The target is a DUF3764 domain-containing protein from an unclassified Synechococcus, and the sequence shown may be just one domain of it. Its site is largely helical, with hydrophobic side chains set among charged ones and a proline-containing loop alongside.

Target: MLTHIVTFDLAVPYSQWLEGFDAHAAKRTEFGITTVFRGKAADADDKVCVILQAEPGVLERFMEASAEAMKDAGHKPETTQVKVYTA

Starting antibody Fv: VH: DVQLQESGPSLVKPSQTLSLTCSVTGDSSNSNAWSWIRKFPGNRLEYMGYVQDKDNIYYNPSLKSRISITRDTSKNQYYLDLNSVTTEDTATYYCANIALQYWGQGTLVTVSA VL: DIVLTQSPATLSVTPGNSVSLSCRASQSVDFYLHWYQQKSHESPRLLIKAASTRDSGIPSRFSGSGSGTDFTLSINSVETEDFGMYFCQQAKSPTTTFGGGTKLEIK

The predicted pose of the binder on its target:
């Protein structure tokens, strides 16, 4: 199980992004991805942090399969940063 | 824990479709995406693809024109169809979860005239 | 596709001795590299995930190291139940690939 800290900027309001993210919750969980945290920067509405747990490679597969949905949800893909941790 | 079991014919003739079923039992609460993998004679393993739902299916490009992976959620079963088989498709076929942690026992399929 | 090259193809060892198995990737897979054991007539068994993390229930004599393109599975004090095939697998790309395997056999 790896913990992924993912940050990115939004091209849409946070509330719009959040609605789309939460609408995908069941699909993420069924693919083996656990959402530990989702939120925005305390001082910016367009900077997102999500913390996700999955077995190695699983998140990457899900992100590729969800690329259109993420684009439609307002991700700025060039701003994406991922840091990965193990226990 | 989850248990996976492959089933289907052990012998298929060239040019026919190889059809296998993966039956999943046990705790599947965090696993609803299932992979197919095959092992050729000589110990070469090949990832074939996975299915989650109609909007999330992946096929290995080497198989893309011949492979179909589908699911029946009411039966908790997952299916592999490989069209137009040749003797080069002789292998042991496994189903596994997306993270490849849980594997079925495998089923040997021989493609022979 | 990312090619994984395992070496040696066969490794003969006397039980009690230690061995190292190599897996080299054709491009960086970061640490998304797994190791499997497969004995005759059995399914693959996950040993090491993410280069260095043992899966649940795997004995501590198994360890993994490396990142990027060069990875090693080490077996300290090989036991008779350890003989069989060992495969590496990369999970960096959607088309996951496996190495050709190393056969660990009794000397």
């Amino acid at each position: 199980m790896l913990t992924h800290i993912v940050t990115f900027d939004l091209a849409v309001p946070y509330s719009q992004w959040l609605e789309g993210f939460d609408a995908h919750a069941a699909k993420r969980t069924e693919f083996g991805i656990t959402t530990v945290f989702r939120g925005k920067a305390a001082d910016a509405d367009d900077k997102v942090c999500v913390i996700l747990q999955a077995e190695p490679g699983v998140l990457e597969r899900f992100m590729e399969a969800s690329a259109e949905a993420m684009k439609d949800a307002g991700h700025k893909p060039e701003t994406t940063q991922v840091k990965v941790y193990t226990a | 824990d989850v248990q996976l079991q492959e089933s289907g014919p052990s012998l298929v003739k060239p040019s026919q479709t190889l059809s296998l079923t993966c039956s999943v039992t046990g705790d599947s609460s965090n696993s609803n995406a299932w992979s197919w993998i095959r092992k050729f004679p000589g110990n070469r393993l090949e990832y074939m693809g996975y299915v989650q739902d109609k909007d999330n299916i992946y096929y290995n490009p080497s198989l893309k024109s011949r492979i179909s992976i589908t699911r029946d959620t009411s039966k908790n079963q997952y299916y592999l169809d490989l069209n137009s088989v040749t003797t080069e498709d002789t292998a042991t076929y496994y189903c596994a979860n997306i993270a490849l942690q849980y594997w079925g026992q495998g089923t040997l399929v021989t493609v022979s005239a | 596709d990312i090619v994984l090259t395992q070496s040696p193809a066969t490794l003969s060892v006397t039980p009690g001795n230690s061995v190292s198995l190599s897996c080299r990737a054709s491009q960086s897979v970061d640490f998304y590299l797994h190791w499997y054991q497969q004995k005759s007539h059995e399914s693959p068994r996950l040993l090491i995930k993410a280069a260095s993390t043992r899966d649940s229930g795997i004995p501590s004599r198994f360890s993994g190291s490396g990142s990027g393109t060069d990875f090693t599975l080490s077996i300290n004090s090989v036991e008779t139940e350890d003989f069989g095939m060992y495969f590496c697998q990369q999970a960096k790309s959607p088309t996951t690939t496996f190495g050709g395997g190393t056969k660990l056999e009794i000397k």

Every structure and outcome here is computed, and none has been checked by experiment. Numbering runs sequentially along each chain, and antibody residues are marked VH or VL.

## VH D53G

What happens when Asp53 in CDR-H2 loses its side chain?

Prediction: The mutant ranks worse. The aspartate forms a salt bridge with target Lys27, which glycine cannot supply. No reliable pose emerges, so that explanation is an inference.

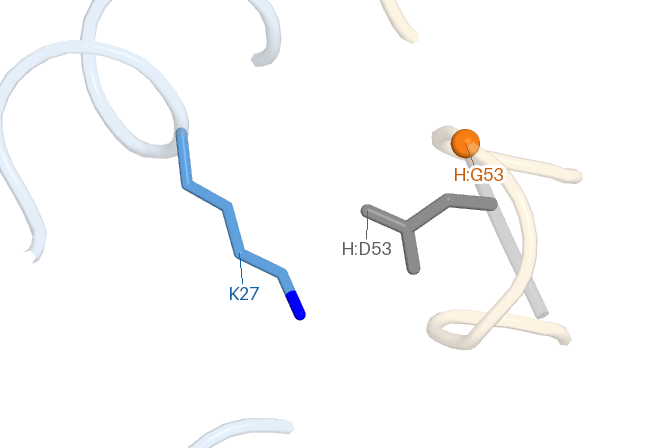
VH D53G overlaid on the parent pose near Lys27, with the old side chain gray, the new residue orange and target residues blue. Here and below, any dashes link polar atoms that lie close in one sampled model; a bond that most other predictions lack is treated as absent in the text.

## VL F31W and Y32W

How do two tryptophans fare in CDR-L1?

Prediction: They come out behind. VL Phe31 rests on target Leu2 and Val84, while VL Tyr32 meets target Pro56 and hydrogen-bonds to Glu60. Larger rings may crowd this surface, but their placement is uncertain.

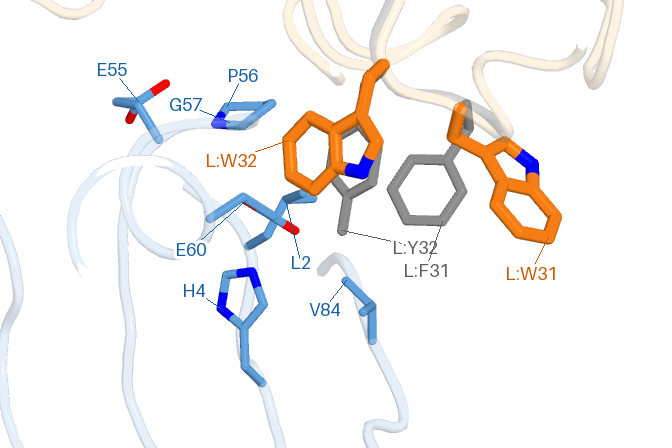
VL F31W and Y32W on the parent pose, near target Leu2, Pro56, Glu60 and Val84.

## VH Y50H

What does histidine do in place of Tyr50 in CDR-H2?

Prediction: It is expected to impair binding. Tyrosine lies against target Phe31, which a smaller, more polar ring probably covers less well, though the new contacts are unresolved.

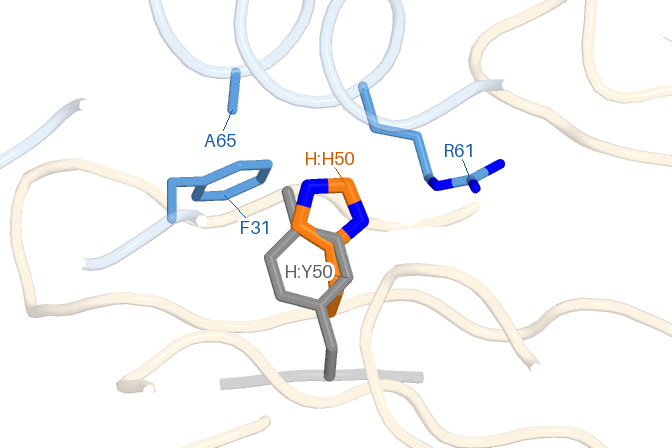
VH Y50H with target Phe31, Arg61 and Ala65.

## VL Y32K

What if Tyr32 in CDR-L1 becomes lysine?

Prediction: This ranks worse. Lysine could in principle pair with target Glu60, but no dependable pose shows it. Tyrosine offers both a hydrogen bond and a flat packing surface, which charge alone apparently cannot replace.

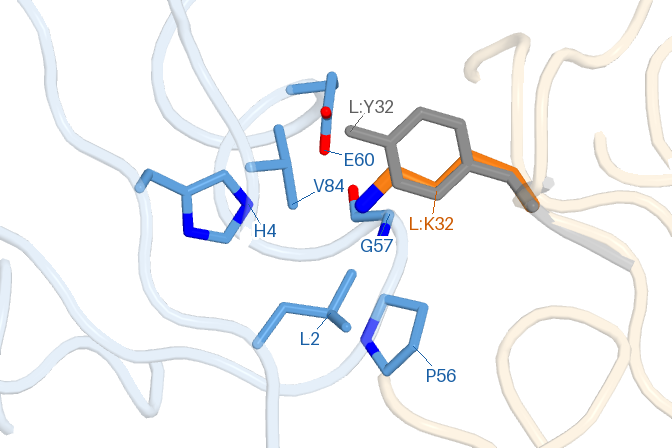
VL Y32K on the parent pose, near target Pro56, Gly57 and Glu60.

## VH N32D

How does an acid compare with the amide of Asn32 in CDR-H1?

Prediction: The acid comes out behind. Asparagine sits against target Glu30, their backbones hydrogen-bonded. The mutant's geometry is unclear, but repulsion between neighbouring carboxylates is plausible.

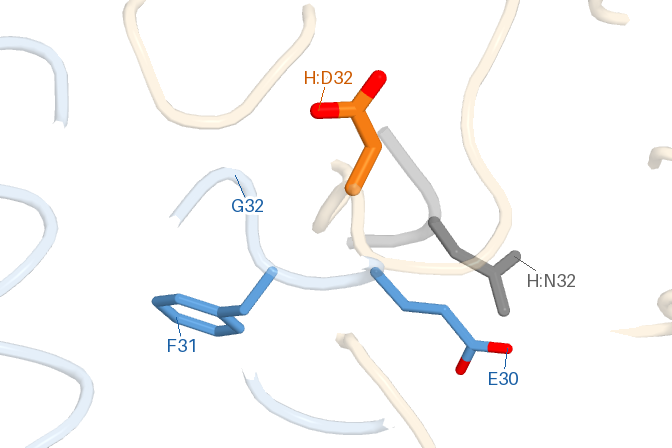
VH N32D on the parent pose, near target Glu30, Phe31 and Gly32.

## VL T96Y

What follows from putting tyrosine at Thr96 in CDR-L3?

Prediction: The mutant ranks worse. Threonine only grazes target Arg61. There may be too little room for a ring, although without a trustworthy pose the cause stays open.

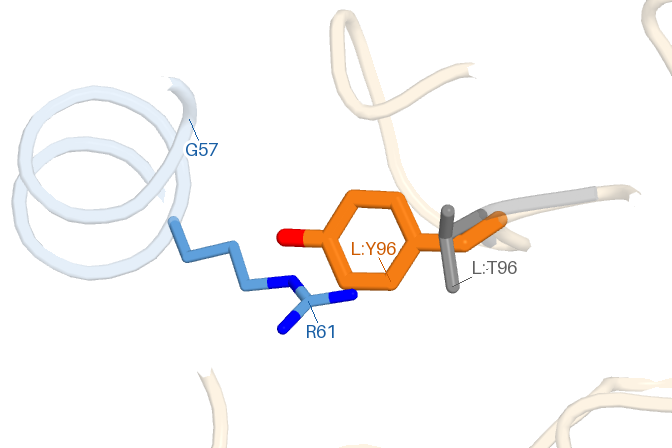
VL T96Y on the parent pose, near target Gly57 and Arg61.

## VH D53G and VL Y32W

How does glycine in CDR-H2 combine with tryptophan in CDR-L1?

Prediction: The pair is predicted to impair binding. It removes both the carboxylate that pairs with target Lys27 and the tyrosine that bonds to Glu60. No replacement contacts can be established.

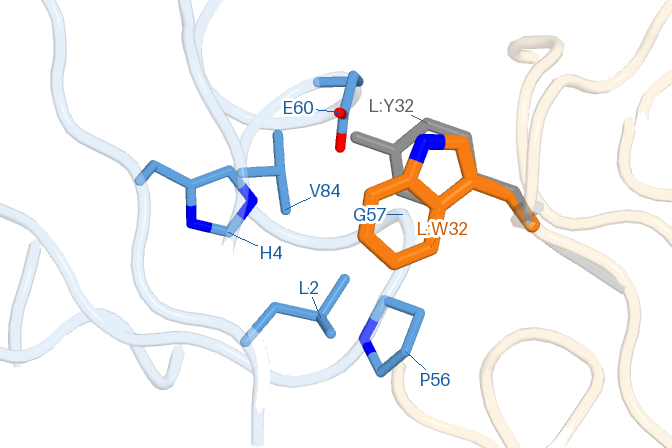
VL Y32W on the parent pose, near target Pro56, Gly57 and Glu60.

## VH I98T and VL H34G

What if Ile98 in CDR-H3 and His34 in CDR-L1 both shrink?

Prediction: The mutant comes out behind. The isoleucine nestles against target Phe31, Val58 and Arg61, and the histidine against Pro56. Smaller residues probably leave gaps, but the pose is uncertain and neither substitution is tested alone.

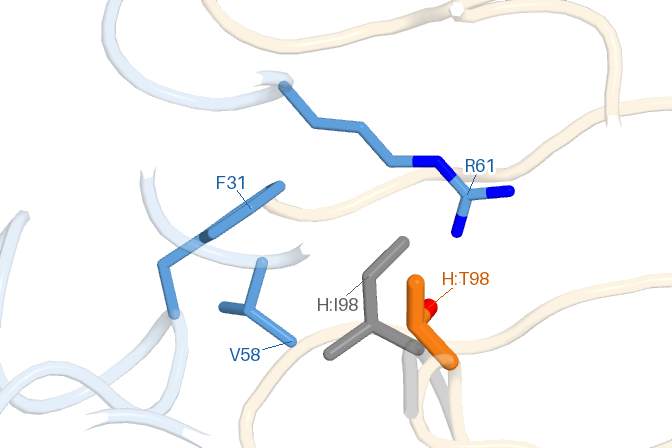
VH I98T on the parent pose, near target Phe31, Val58 and Arg61.

## VH D55E and A99N

What comes of a longer acid in CDR-H2 and an amide in CDR-H3?

Prediction: Together they rank worse. VH Asp55 just brushes target Lys27, and VH Ala99 lies against target Glu55. With no credible model of the mutant complex, the contacts do not explain the result.

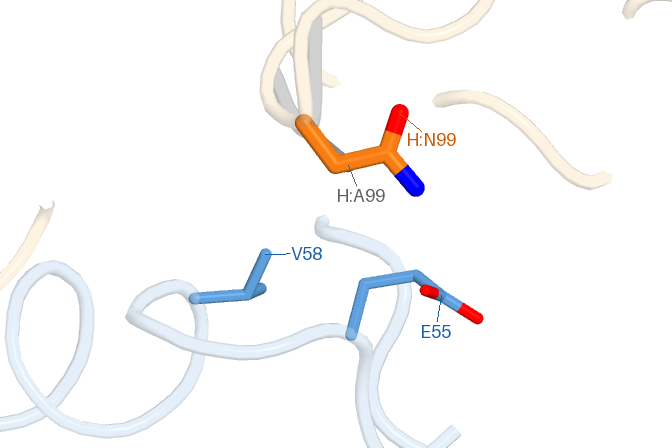
VH A99N on the parent pose, near target Glu55 and Val58.

## VH N56W

How does tryptophan fare at Asn56 in CDR-H2?

Prediction: It comes out behind. Asparagine lightly touches target Lys27, Phe31, Phe62 and Ala65, while tryptophan finds no convincing placement. Nearby aromatics, it seems, do not guarantee space for another.

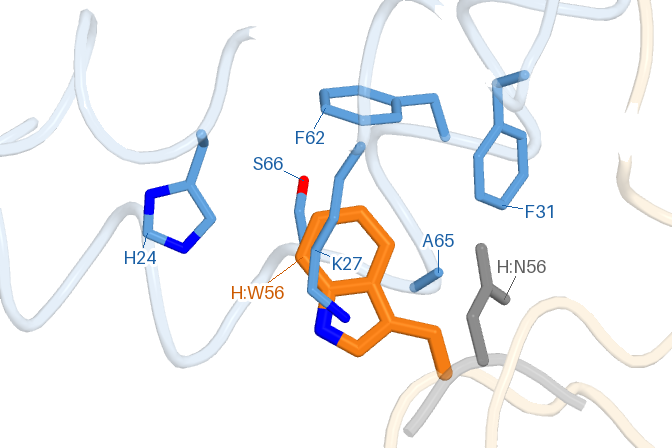
VH N56W with target Lys27, Phe31, Phe62 and Ala65.

## VL F31Y

What difference does one hydroxyl make to Phe31 in CDR-L1?

Prediction: It is predicted to impair binding. The ring's partners, target Leu2 and Val84, are hydrophobic. Burying a hydroxyl there could be costly, though the modelled complex is too uncertain to confirm this.

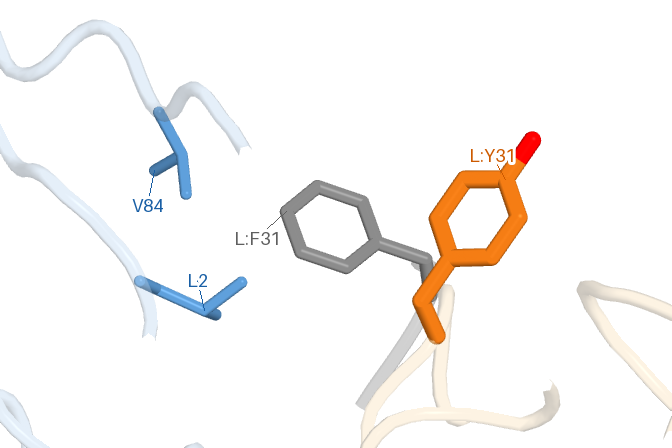
VL F31Y with target Leu2 and Val84.

## VL Y32F and T96Y

What if CDR-L1 takes a phenylalanine and CDR-L3 a tyrosine?

Prediction: The mutant ranks worse. Phenylalanine lacks the hydroxyl for bonding to target Glu60, and no clear pose results. Since VL T96Y, near target Arg61, already ranks worse alone, the hydroxyl's worth is not isolated.

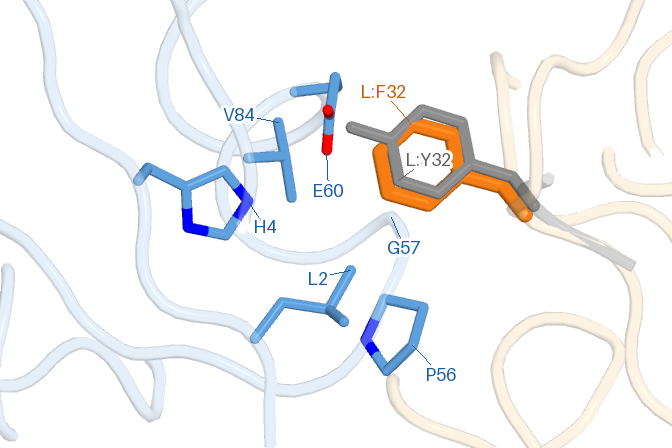
VL Y32F on the parent pose, near target Pro56, Gly57 and Glu60.

## VH A33T

What does threonine do in place of Ala33 in CDR-H1?

Prediction: It comes out ahead. Alanine simply rests on target Phe31. Threonine keeps that contact and hydrogen-bonds to the backbone of target Glu30 through both its own backbone and its hydroxyl. A small polar side chain seems to anchor the loop to this helix without crowding it. Elsewhere, VL Tyr32 gains contact with target Gly57. This mutant becomes the parent sequence.

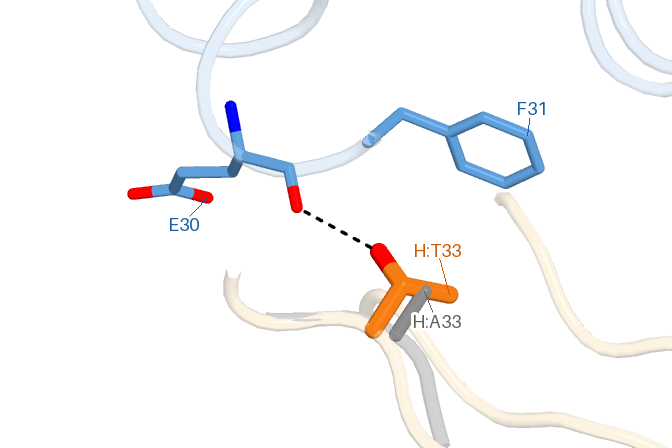
VH A33T with target Glu30 and Phe31.

## VH L100F

How does phenylalanine compare with Leu100 in CDR-H3?

Prediction: They rank about level. Leucine has no consistent target contact, whereas phenylalanine reaches target Arg61, and VH Arg71 gains a salt bridge to target Glu30. However, VH Asn32, Tyr47 and Gln52 lose their packing against target Glu30, Arg61 and Phe31, respectively. The changes appear to cancel, and the parent sequence keeps leucine.

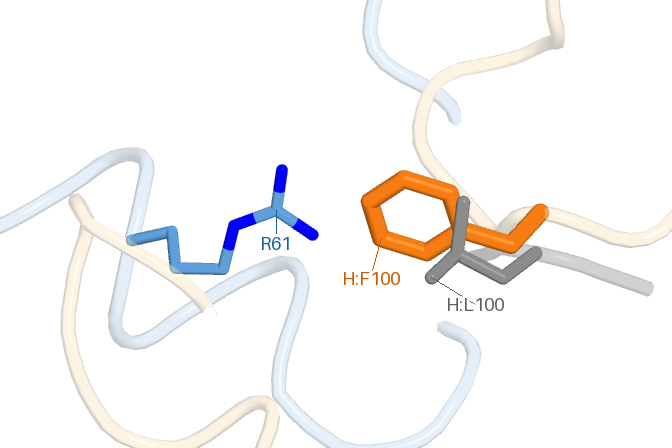
VH L100F with target Arg61.

## VL H34M

What if His34 in CDR-L1 becomes methionine?

Prediction: The substitution is predicted to improve binding. Both residues lie against target Pro56, and VL Ala50 actually loses its contact with that proline, so the contacts alone do not explain the gain. A flexible, nonpolar side chain may fit the proline ring better than a polar imidazole. VL H34M joins VH A33T in the parent sequence.

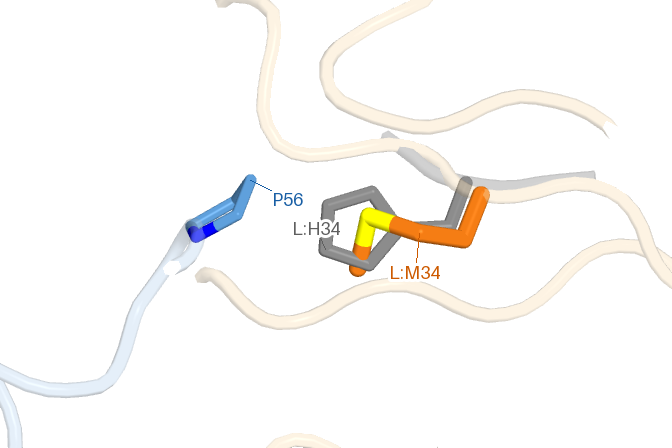
VL H34M with target Pro56.

## VH I98Y

What happens with tyrosine at Ile98 in CDR-H3?

Prediction: The mutant ranks far worse. Tyrosine retains isoleucine's contacts with target Phe31, Val58 and Arg61, and adds hydrogen bonds from its backbone to Arg61 and from its side chain to the backbone of Phe62. Yet VH Tyr50 loses its packing on target Arg61, VH Ala99 its packing on target Glu55, and VL Pro94 its backbone hydrogen bond to target Arg61. The larger ring probably gains locally by displacing its neighbours. Isoleucine stays.

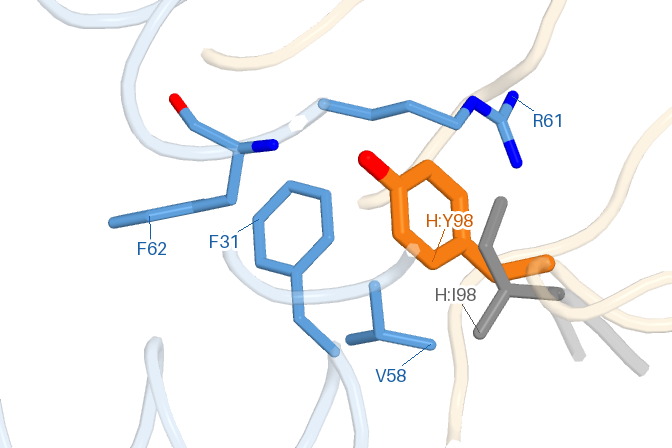
VH I98Y with target Phe31, Val58, Arg61 and Phe62.

## VL A91V and S93K

How do valine at Ala91 and lysine at Ser93 fare in CDR-L3?

Prediction: The pair ranks better. Alanine scarcely reaches target Pro56 and Gly57, whereas valine settles against both. Serine skims target Arg61, while lysine makes no lasting contact. VH Gln101 also gains a hydrogen bond to target Glu55. Closer packing on the target loop may contribute, but neither substitution is tested alone. Both are carried forward.

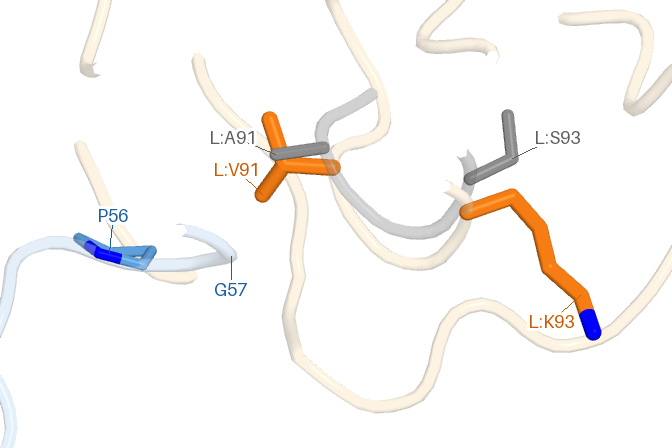
VL A91V and S93K with target Pro56 and Gly57.

## What the predictions favor

The best design combines VH A33T with VL H34M, A91V and S93K. It ranks far better than the start, with moderate confidence in its predicted interface.

Final design: VH: DVQLQESGPSLVKPSQTLSLTCSVTGDSSNSNTWSWIRKFPGNRLEYMGYVQDKDNIYYNPSLKSRISITRDTSKNQYYLDLNSVTTEDTATYYCANIALQYWGQGTLVTVSA VL: DIVLTQSPATLSVTPGNSVSLSCRASQSVDFYLMWYQQKSHESPRLLIKAASTRDSGIPSRFSGSGSGTDFTLSINSVETEDFGMYFCQQVKKPTTTFGGGTKLEIK

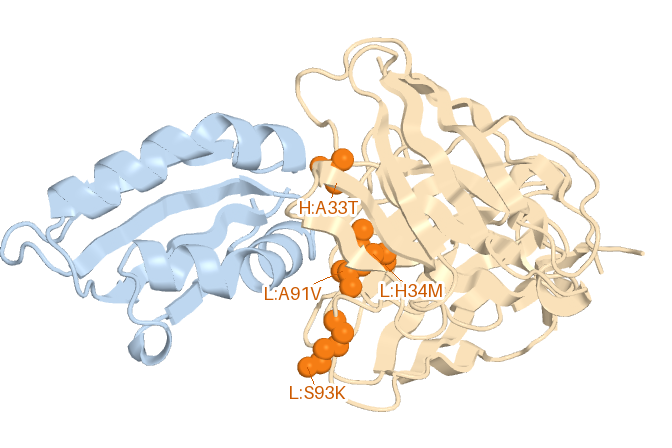
The final complex, with the target pale blue, the binder pale orange and the side chains that differ from the start as orange spheres.

Around target Phe31, Val58 and Arg61, the predictions favor a branched hydrophobic residue, VH Ile98, supported by the ring of VH Tyr50. Nearby, they favor a small hydroxyl-bearing residue, VH Thr33, for the backbone of target Glu30, and an acid, VH Asp53, opposite target Lys27.

At the target's Pro56 and Gly57 loop, they favor moderately sized nonpolar side chains: VL Met34 and, tested only alongside VL Lys93, VL Val91. Polar partners flank this patch, with VL Lys49 and VH Gln101 meeting target Glu55, and VL Tyr32 meeting target Glu60. VL Phe31 supplies a nonpolar ring for target Val84.

The predictions argue against an acid at VH position 32, a hydroxyl on VL Phe31, histidine at VH position 50 and lysine at VL position 32. They also disfavor large rings at VH positions 56 and 98 and VL position 96. New contacts seem most useful here when they leave the surrounding interface largely intact.